# Editing a minibinder against a DUF488 protein

The target is a DUF488 domain-containing protein from Pseudomonadota.

Target sequence: MLRTIGYEGAYIDEFVDTLKEAGVTLLADVRAVAVSRKPGFSKNRLRERLAAEGIDYVHHVELGDPKPGREAARAGKFDLFRSIYGQHLSEARAQEALHRLERSVDGAAVCLLCFERDPLTCHRAIVANTLQDREDVRIEHLFVGGEAVGSGSGQRGTRGRPRESVAAA

Starting binder: MESVEEILEIIKRRKKKRYTFLVERKTKKGKPKYNRYRVTREMAEYIVENLKKKGIRVELDDKKPEERR

In silico complex, binder last:
Amino acid sequence: MLRTIGYEGAYIDEFVDTLKEAGVTLLADVRAVAVSRKPGFSKNRLRERLAAEGIDYVHHVELGDPKPGREAARAGKFDLFRSIYGQHLSEARAQEALHRLERSVDGAAVCLLCFERDPLTCHRAIVANTLQDREDVRIEHLFVGGEAVGSGSGQRGTRGRPRESVAAA
Amino acid sequence: MESVEEILEIIKRRKKKRYTFLVERKTKKGKPKYNRYRVTREMAEYIVENLKKKGIRVELDDKKPEERR
Repeated sequence: MLRTIGYEGAYIDEFVDTLKEAGVTLLADVRAVAVSRKPGFSKNRLRERLAAEGIDYVHHVELGDPKPGREAARAGKFDLFRSIYGQHLSEARAQEALHRLERSVDGAAVCLLCFERDPLTCHRAIVANTLQDREDVRIEHLFVGGEAVGSGSGQRGTRGRPRESVAAA
Repeated sequence: MESVEEILEIIKRRKKKRYTFLVERKTKKGKPKYNRYRVTREMAEYIVENLKKKGIRVELDDKKPEERR
């Protein structure tokens, strides 16, 4: 089984608890830009926190959503986003990263990481669905605690909705 | 299988932290595939109200553990 998760509206402790609850052993980071204003979600801090829980970390930057795709998704142009990302995913670098990811799914409980709470607004669902279409892999989308998708602010904390996926580029 | 009303009643009665749904997605070859959504109660109600009532094929996954592998 291949899992996915987003950290929009999440705190790091609840995010890690969600991974542990699902039995994740390898977090595969598919962010184009692995820097975040949310505490604990930048690449190095995230890797350290996961290591403390026995969860391995790998960053597949080649599977990241390119800037035009991120801009299209932020503008709500999801057909354009899927077209841009689909073209990116067809490139040799992205295909090589997909093969590495496929091999890791055979040997570990892998979860894909990106920002968006809703996987359908994020390239992680396209990656997961591509693997499902090529292999007999089951897909499970995980959600950190919080409000339903599309209901406004995500999980309630003292901070508003961050814009890390667009600002960190 | 289950109707919208049946799923909502299950959610109200069981009061679980998590619910798992099988949600249909389109494929290029037209044969449907399903992705699992492991969600909070609030998201479970959202999925039923906003996807299943709108005709998207959504099933509550209550199969035995060996069948979920």

All structures and effects on binding described here come from computer prediction, not from experiment.

## Step 1: Val4 to Ile, Lys33 to Arg, Glu42 to Asp, Glu49 to Arg

Binder Lys33, on strand 2, rests against target Gln132 and hydrogen-bonds to its backbone. Of the three helical positions, only Glu42 grazes the target, at Gly146. What do these edits do?

Result: Predicted affinity increases, and this design becomes the parent. Arg33 gives up the hydrogen bond but forms a salt bridge with target Asp136. That pairing may explain the gain, though no edit is isolated.

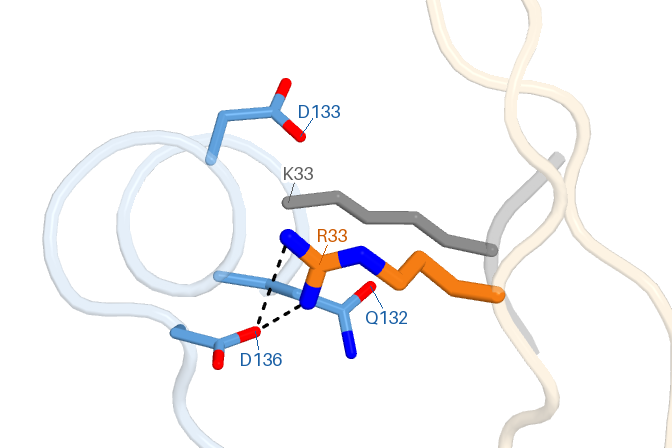
Lys33 to Arg (old side chain gray, new orange) with target Gln132, Asp133 and Asp136 (blue). These views use one predicted model apiece and draw its polar contacts as dashes; the discussion ignores those that don't recur across predictions.

## Step 2: Thr27 to Ala, Arg36 to Ala, Tyr37 to Met, Val39 to Ser

On binder strand 2, Arg36 salt-bridges target Glu140, Tyr37 lies against target Pro119, His141 and Phe143, and Val39 also meets Phe143. Loop residue Thr27 skims target Asp133. How do smaller side chains fare?

Result: The predicted effect is negative. Ala36 keeps its backbone hydrogen bonds but has no salt bridge, and Met37 trades target Pro119 for Leu120. Either change could contribute.

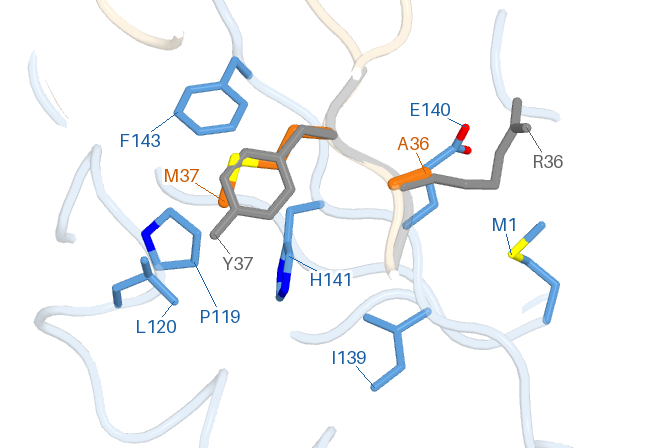
Arg36 to Ala and Tyr37 to Met, with target Pro119, Leu120 and Glu140.

## Step 3: Arg33 to Lys, Asn35 to His, Arg36 to His, Tyr37 to Arg

Along binder strand 2, Arg33 and Arg36 pair with target Asp136 and Glu140, Asn35 hydrogen-bonds to target Gln132, and Tyr37 covers target Pro119. What follows from changing them together?

Result: The modelled interface deteriorates sharply, leaving no reliable placement for the binder. Mostly uncharged histidine may pair poorly with target Glu140, and arginine may not suit the rings around position 37.

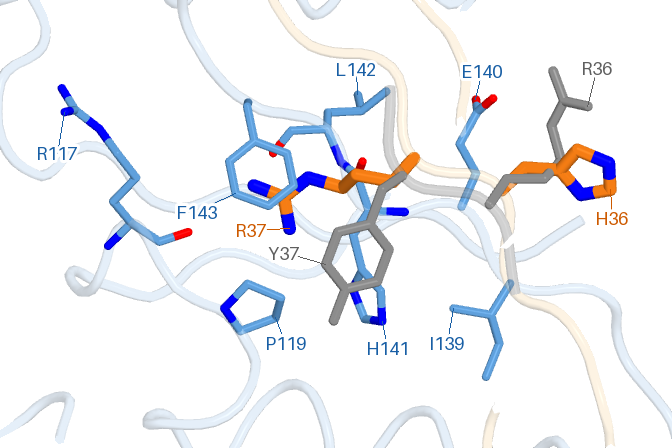
Tyr37 to Arg and Arg36 to His, overlaid on the parent's pose, with target Pro119 and Glu140.

## Step 4: Arg36 to Lys, Tyr37 to Glu, Arg38 to Thr, Leu51 to Pro

Binder Arg36 and Arg38, flanking Tyr37, bond backbone to backbone with the target strand from Ile139 to Phe143. Leu51, in helix 2, brushes target Leu120. How does the prediction respond?

Result: Predicted affinity decreases greatly, and the binding arrangement becomes uncertain. Plausible causes include a charge replacing the ring at 37 and a proline disrupting the helix.

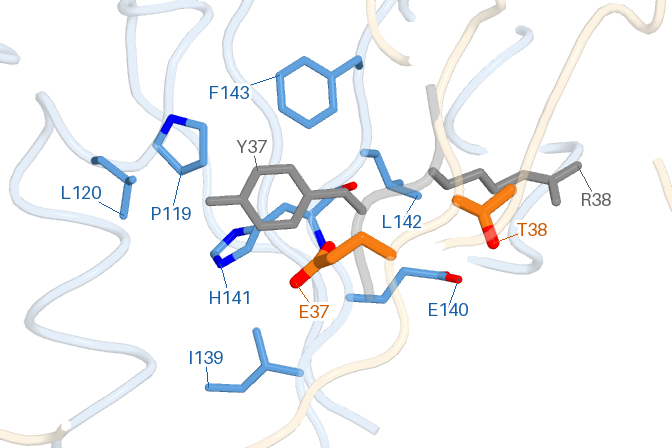
Arg38 to Thr and Tyr37 to Glu, overlaid on the parent's pose, with target His141 and Phe143.

## Step 5: Arg18 to Leu, Arg33 to Lys, Arg38 to His, Ile47 to Tyr

Binder Arg18, on strand 1, makes polar contacts with target Thr18, Glu21 and the Phe143 backbone. Arg33 pairs with target Asp136, Arg38 lies over target Glu140 and Leu142, and Ile47, in helix 2, meets target Phe143. What is the net effect?

Result: The modelled interface deteriorates. The binder shifts and Leu18 loses the polar contacts, although His38 and Tyr47 gain hydrogen bonds to target Glu140 and Asp118, respectively. The contacts point to no single cause.

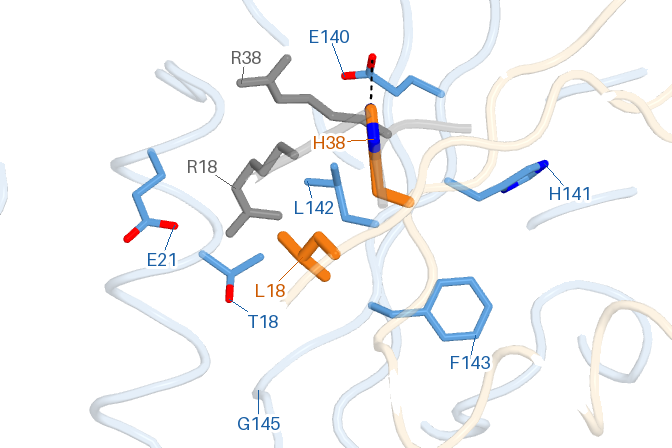
Arg38 to His and Arg18 to Leu, with target Thr18, Glu21 and Glu140.

## Step 6: Ile47 to Phe

Binder Ile47 leans on target Phe143. What does an aromatic ring do here?

Result: Predicted affinity is about the same, so the parent stays. Phe47 has no lasting target contact, but the binder shifts and its Thr40 and Asp42 engage target Arg117, perhaps in compensation.

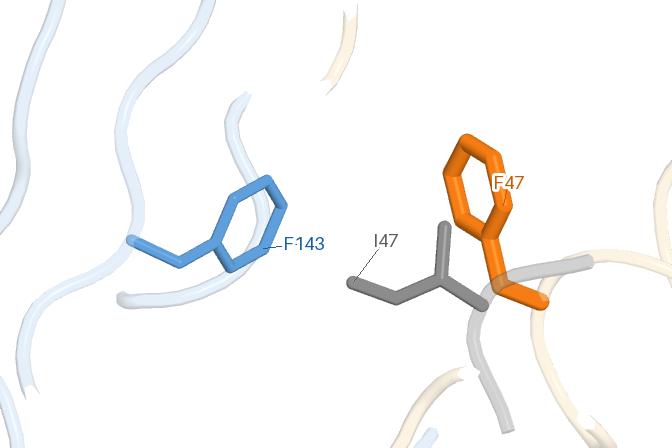
Ile47 to Phe, with target Phe143.

## Step 7: Leu8 to Ile, Arg18 to Gln, Asp62 to Glu, Glu66 to Asp

Binder Arg18 reaches target Thr18, Glu21 and Phe143, while Leu8 in helix 1 and loop residues Asp62 and Glu66 make no consistent contact. What happens?

Result: The predicted effect is roughly neutral, and the edits are not kept. Gln18 loses hold of the target, while binder Arg38 gains a salt bridge to target Glu140. The Arg18 contacts appear dispensable or replaceable.

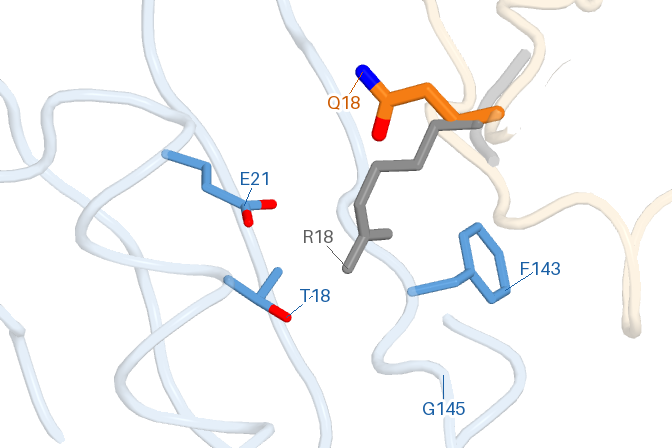
Arg18 to Gln, with target Thr18, Glu21 and Phe143.

## Step 8: Arg18 to Asp, Arg36 to Val, Arg38 to Ile, Leu51 to Val

Binder Arg18 pairs with target Glu21, Arg36 and Arg38 both touch target Glu140, and Leu51 grazes target Leu120. Where do these edits lead?

Result: The predicted effect is strongly negative, with no dependable pose. Removing three arginines near target glutamates, and adding an acid, probably spoils the charge match.

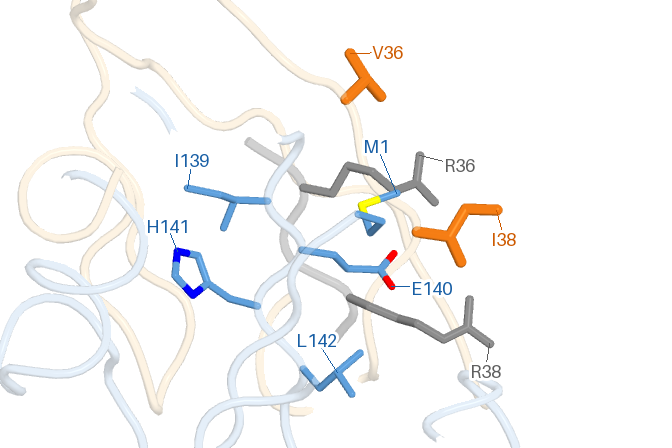
Arg38 to Ile and Arg36 to Val, overlaid on the parent's pose, with target Glu140 and Leu142.

## Step 9: Arg18 to Gln, Tyr37 to Ser, Asp42 to Glu, Met43 to Ser

Binder Tyr37 and helix 2 residue Met43 share target Phe143, with Met43 also meeting target Arg117. Arg18 pairs with target Glu21, and Asp42 skims target Gly146. How does this combination fare?

Result: Predicted affinity decreases. The binder moves, and both serines make only glancing contact. Since Gln18 is tolerated in step 7, lost packing at 37 and 43 is the likelier cause.

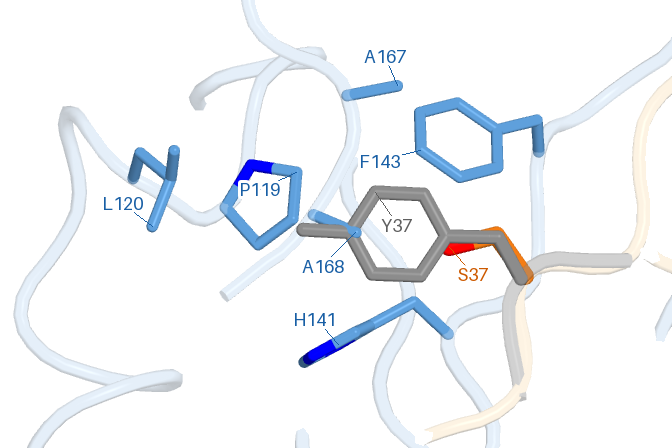
Tyr37 to Ser, with target Pro119, His141 and Phe143.

## Step 10: Arg38 to Lys

Binder Arg38 rests on target Glu140 and Leu142, its backbone bonded to target His141 and Phe143. What changes with a different basic residue?

Result: The modelled interface is essentially unchanged, and the parent stays. Lys38 makes the same contacts, suggesting that arginine's guanidinium group is unnecessary here.

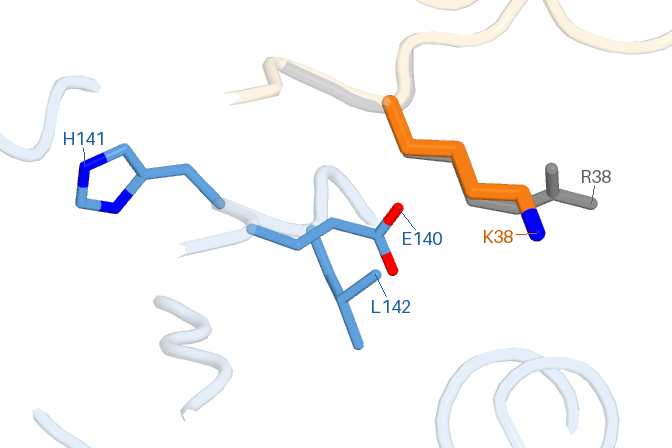
Arg38 to Lys, with target Glu140, His141 and Leu142.

## Step 11: Arg25 to Lys, Asn35 to Lys, Tyr37 to Asn, Ile47 to Val

Binder Arg25, on strand 1, bonds with Asn129, Gln132 and Asp133 of a target helix. Asn35 also bonds to that Gln132, while Tyr37 and Ile47 touch target Phe143. What is the effect?

Result: Predicted affinity decreases steeply, and the binder cannot be placed with confidence. The edits may disturb the polar network while thinning the packing around target Phe143.

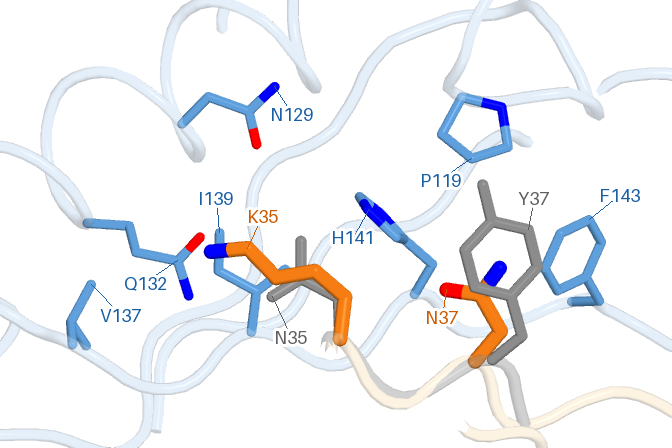
Tyr37 to Asn and Asn35 to Lys, overlaid on the parent's pose, with target Gln132 and Phe143.

## Step 12: Arg25 to Lys, Arg36 to Met, Tyr37 to Phe, Arg38 to His

Binder Arg25 and Arg36 salt-bridge target Asp133 and Glu140, while Tyr37 and Arg38 lie along the target strand. What do replacements of broadly similar bulk do?

Result: The modelled interface deteriorates severely, and no trustworthy pose emerges. Bulk alone seems insufficient, and the lost charge at 36 is one possible reason.

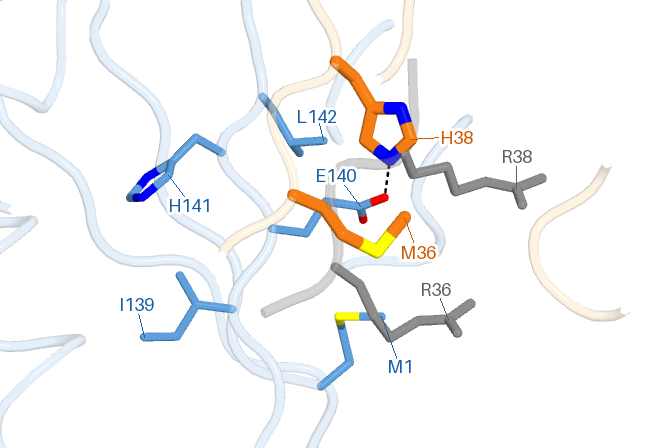
Arg36 to Met and Arg38 to His, with target Met1, Glu140 and Leu142.

## Step 13: Arg36 to Gln, Tyr37 to Phe, Met43 to Val, Leu51 to Ile

Binder Arg36 touches target Met1 as well as Glu140, Tyr37 meets target Pro119, His141 and Phe143, Met43 spans target Arg117 and Phe143, and Leu51 brushes target Leu120. How does the design respond?

Result: The predicted effect is negative and large. In a shifted pose, Phe37 keeps tyrosine's partners, and Gln36 hydrogen-bonds to target Arg138 and Glu140 without a salt bridge. Val43 loses target Arg117, and binder Ile47 leaves target Phe143. Lost charge and looser packing may both matter.

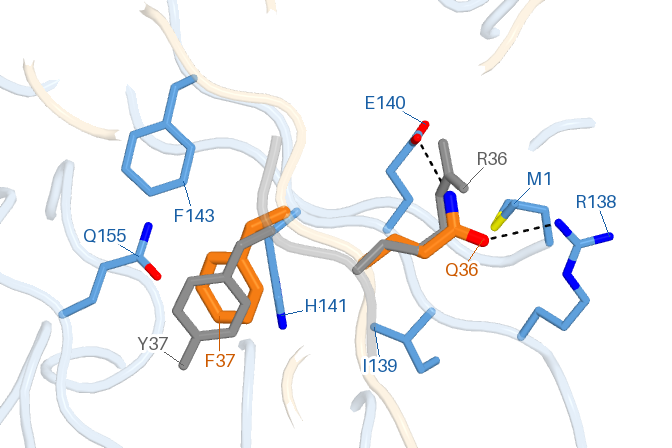
Arg36 to Gln and Tyr37 to Phe, the parent overlaid on the new pose, with target Arg138, Glu140 and Phe143.

## Step 14: Met43 to Tyr

Binder Met43 sits against target Arg117 and Phe143. How does a larger, aromatic side chain compare?

Result: Predicted affinity holds about level, and the parent keeps methionine. Tyr43 touches the same residues, so either side chain probably covers this surface adequately.

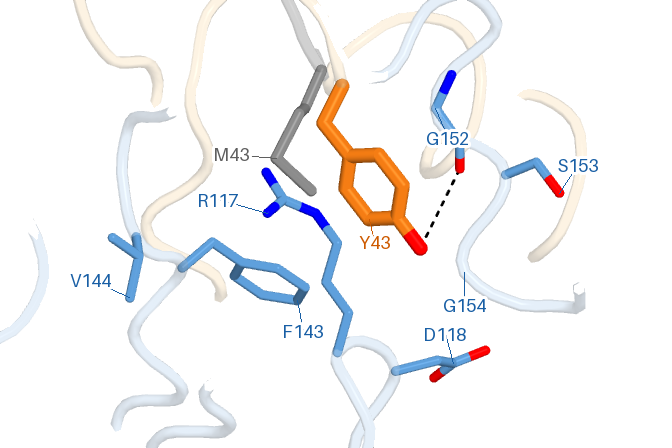
Met43 to Tyr, with target Arg117 and Phe143.

## Step 15: Arg38 to Glu

Binder Arg38 lies across target Glu140 and Leu142. What does reversing its charge do?

Result: The predicted effect is about neutral, and the parent stays. Glu38 sits near the like charge of target Glu140 and the binder shifts, yet the backbone hydrogen bonds persist. The backbone seems to matter more here than the charge.

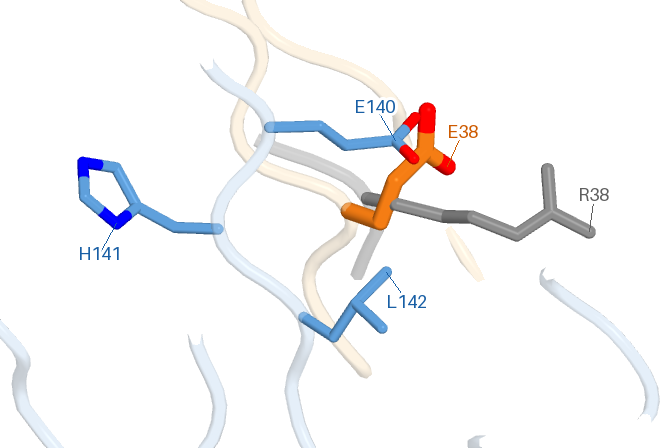
Arg38 to Glu, with target Glu140, His141 and Leu142.

## Step 16: Thr40 to Pro

Binder Thr40, on strand 2 just before helix 2, touches target Gly145. What does proline do in this spot?

Result: The modelled interface improves, and this design becomes the parent. Pro40 keeps target Gly145 and adds Phe143. Its ring probably extends the nonpolar packing and may stiffen the approach to the helix.

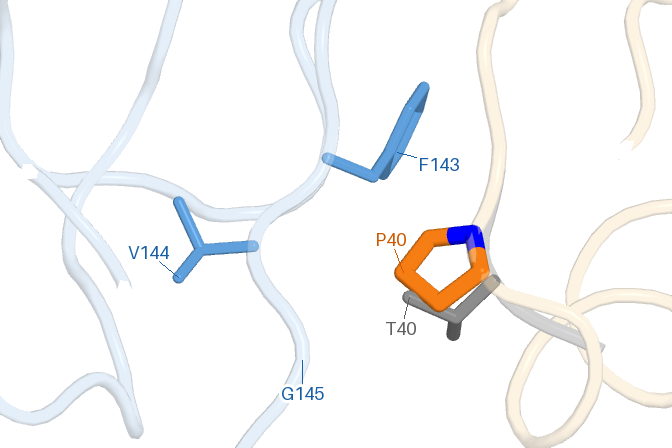
Thr40 to Pro, with target Phe143, Val144 and Gly145.

## Step 17: Arg38 to Pro

The backbone of binder Arg38 hydrogen-bonds to target His141 and Phe143. How does proline fare at this position?

Result: Predicted affinity decreases drastically, with no credible pose. Proline lacks the backbone NH and fits poorly within a strand, so it likely breaks the pairing that lysine and glutamate preserve.

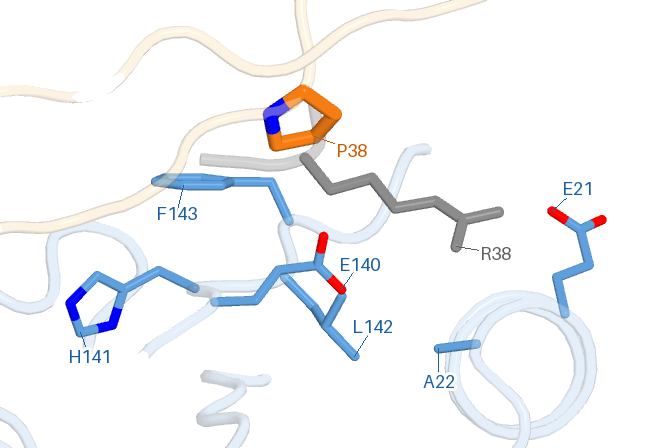
Arg38 to Pro, overlaid on the parent's pose, with target His141 and Phe143.

## Step 18: Lys17 to His, Arg18 to Tyr, Tyr37 to Gln, Val39 to Leu

Binder Lys17, in a loop, joins Arg18 in pairing with target Glu21, while Tyr37 and Val39 press on target Phe143. What comes of these edits?

Result: The modelled interface deteriorates greatly, and the binder's position is unresolved. Losing both charges near target Glu21 along with the ring at 37 may be responsible.

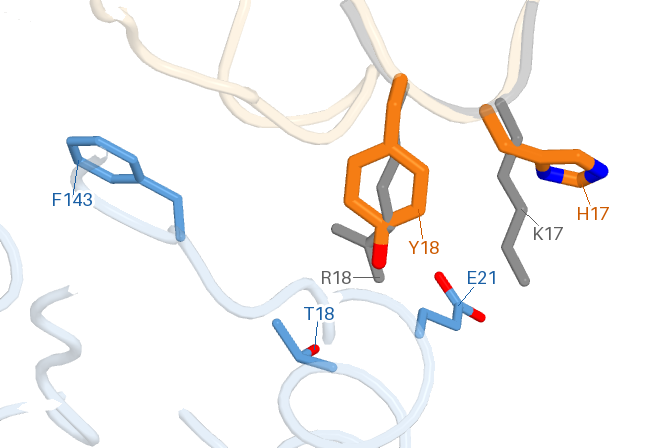
Arg18 to Tyr and Lys17 to His, overlaid on the parent's pose, with target Thr18, Glu21 and Phe143.

## The final design

The best design comes from step 16 and carries Val4 to Ile, Lys33 to Arg, Thr40 to Pro, Glu42 to Asp and Glu49 to Arg. Its interface is confidently modelled, and its predicted affinity exceeds that of the starting binder.

Final sequence: MESIEEILEIIKRRKKKRYTFLVERKTKKGKPRYNRYRVPRDMAEYIVRNLKKKGIRVELDDKKPEERR

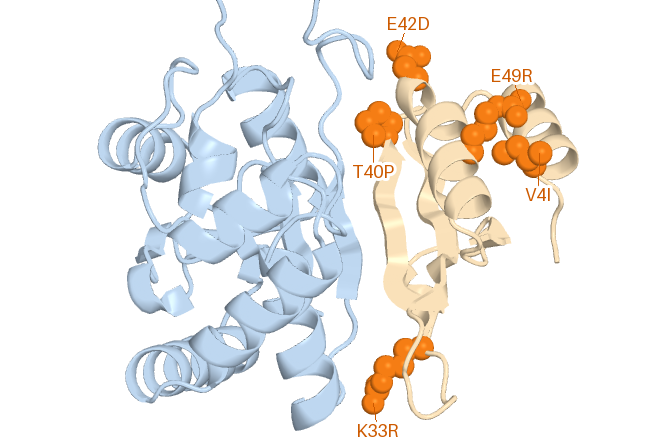
The final complex, with the target pale blue, the binder pale orange and side chains that differ from the start as orange spheres.

## What this target wants

The predictions favor a binder strand whose backbone, at positions 36 and 38, pairs with target Ile139, His141 and Phe143. Position 38 accepts either charge but not proline. Arginine at 36 and tyrosine at 37 appear preferred: every variant replacing either fares worse, although neither is edited alone.

They also favor nonpolar cover for target Phe143, supplied by binder Val39, Pro40, Met43 and Ile47. Proline at 40 is the only gain traced to a single edit, while aromatic rings at 43 or 47 bring no advantage.

Around this core, the favored design sets basic side chains against target acids: Arg25 and Arg33 by target Asp133, Arg33 also by target Asp136, and Lys17 and the apparently replaceable Arg18 by target Glu21. The predictions argue against stripping several interface charges at once, shrinking the side chains around target Phe143 together, or interrupting the paired backbone.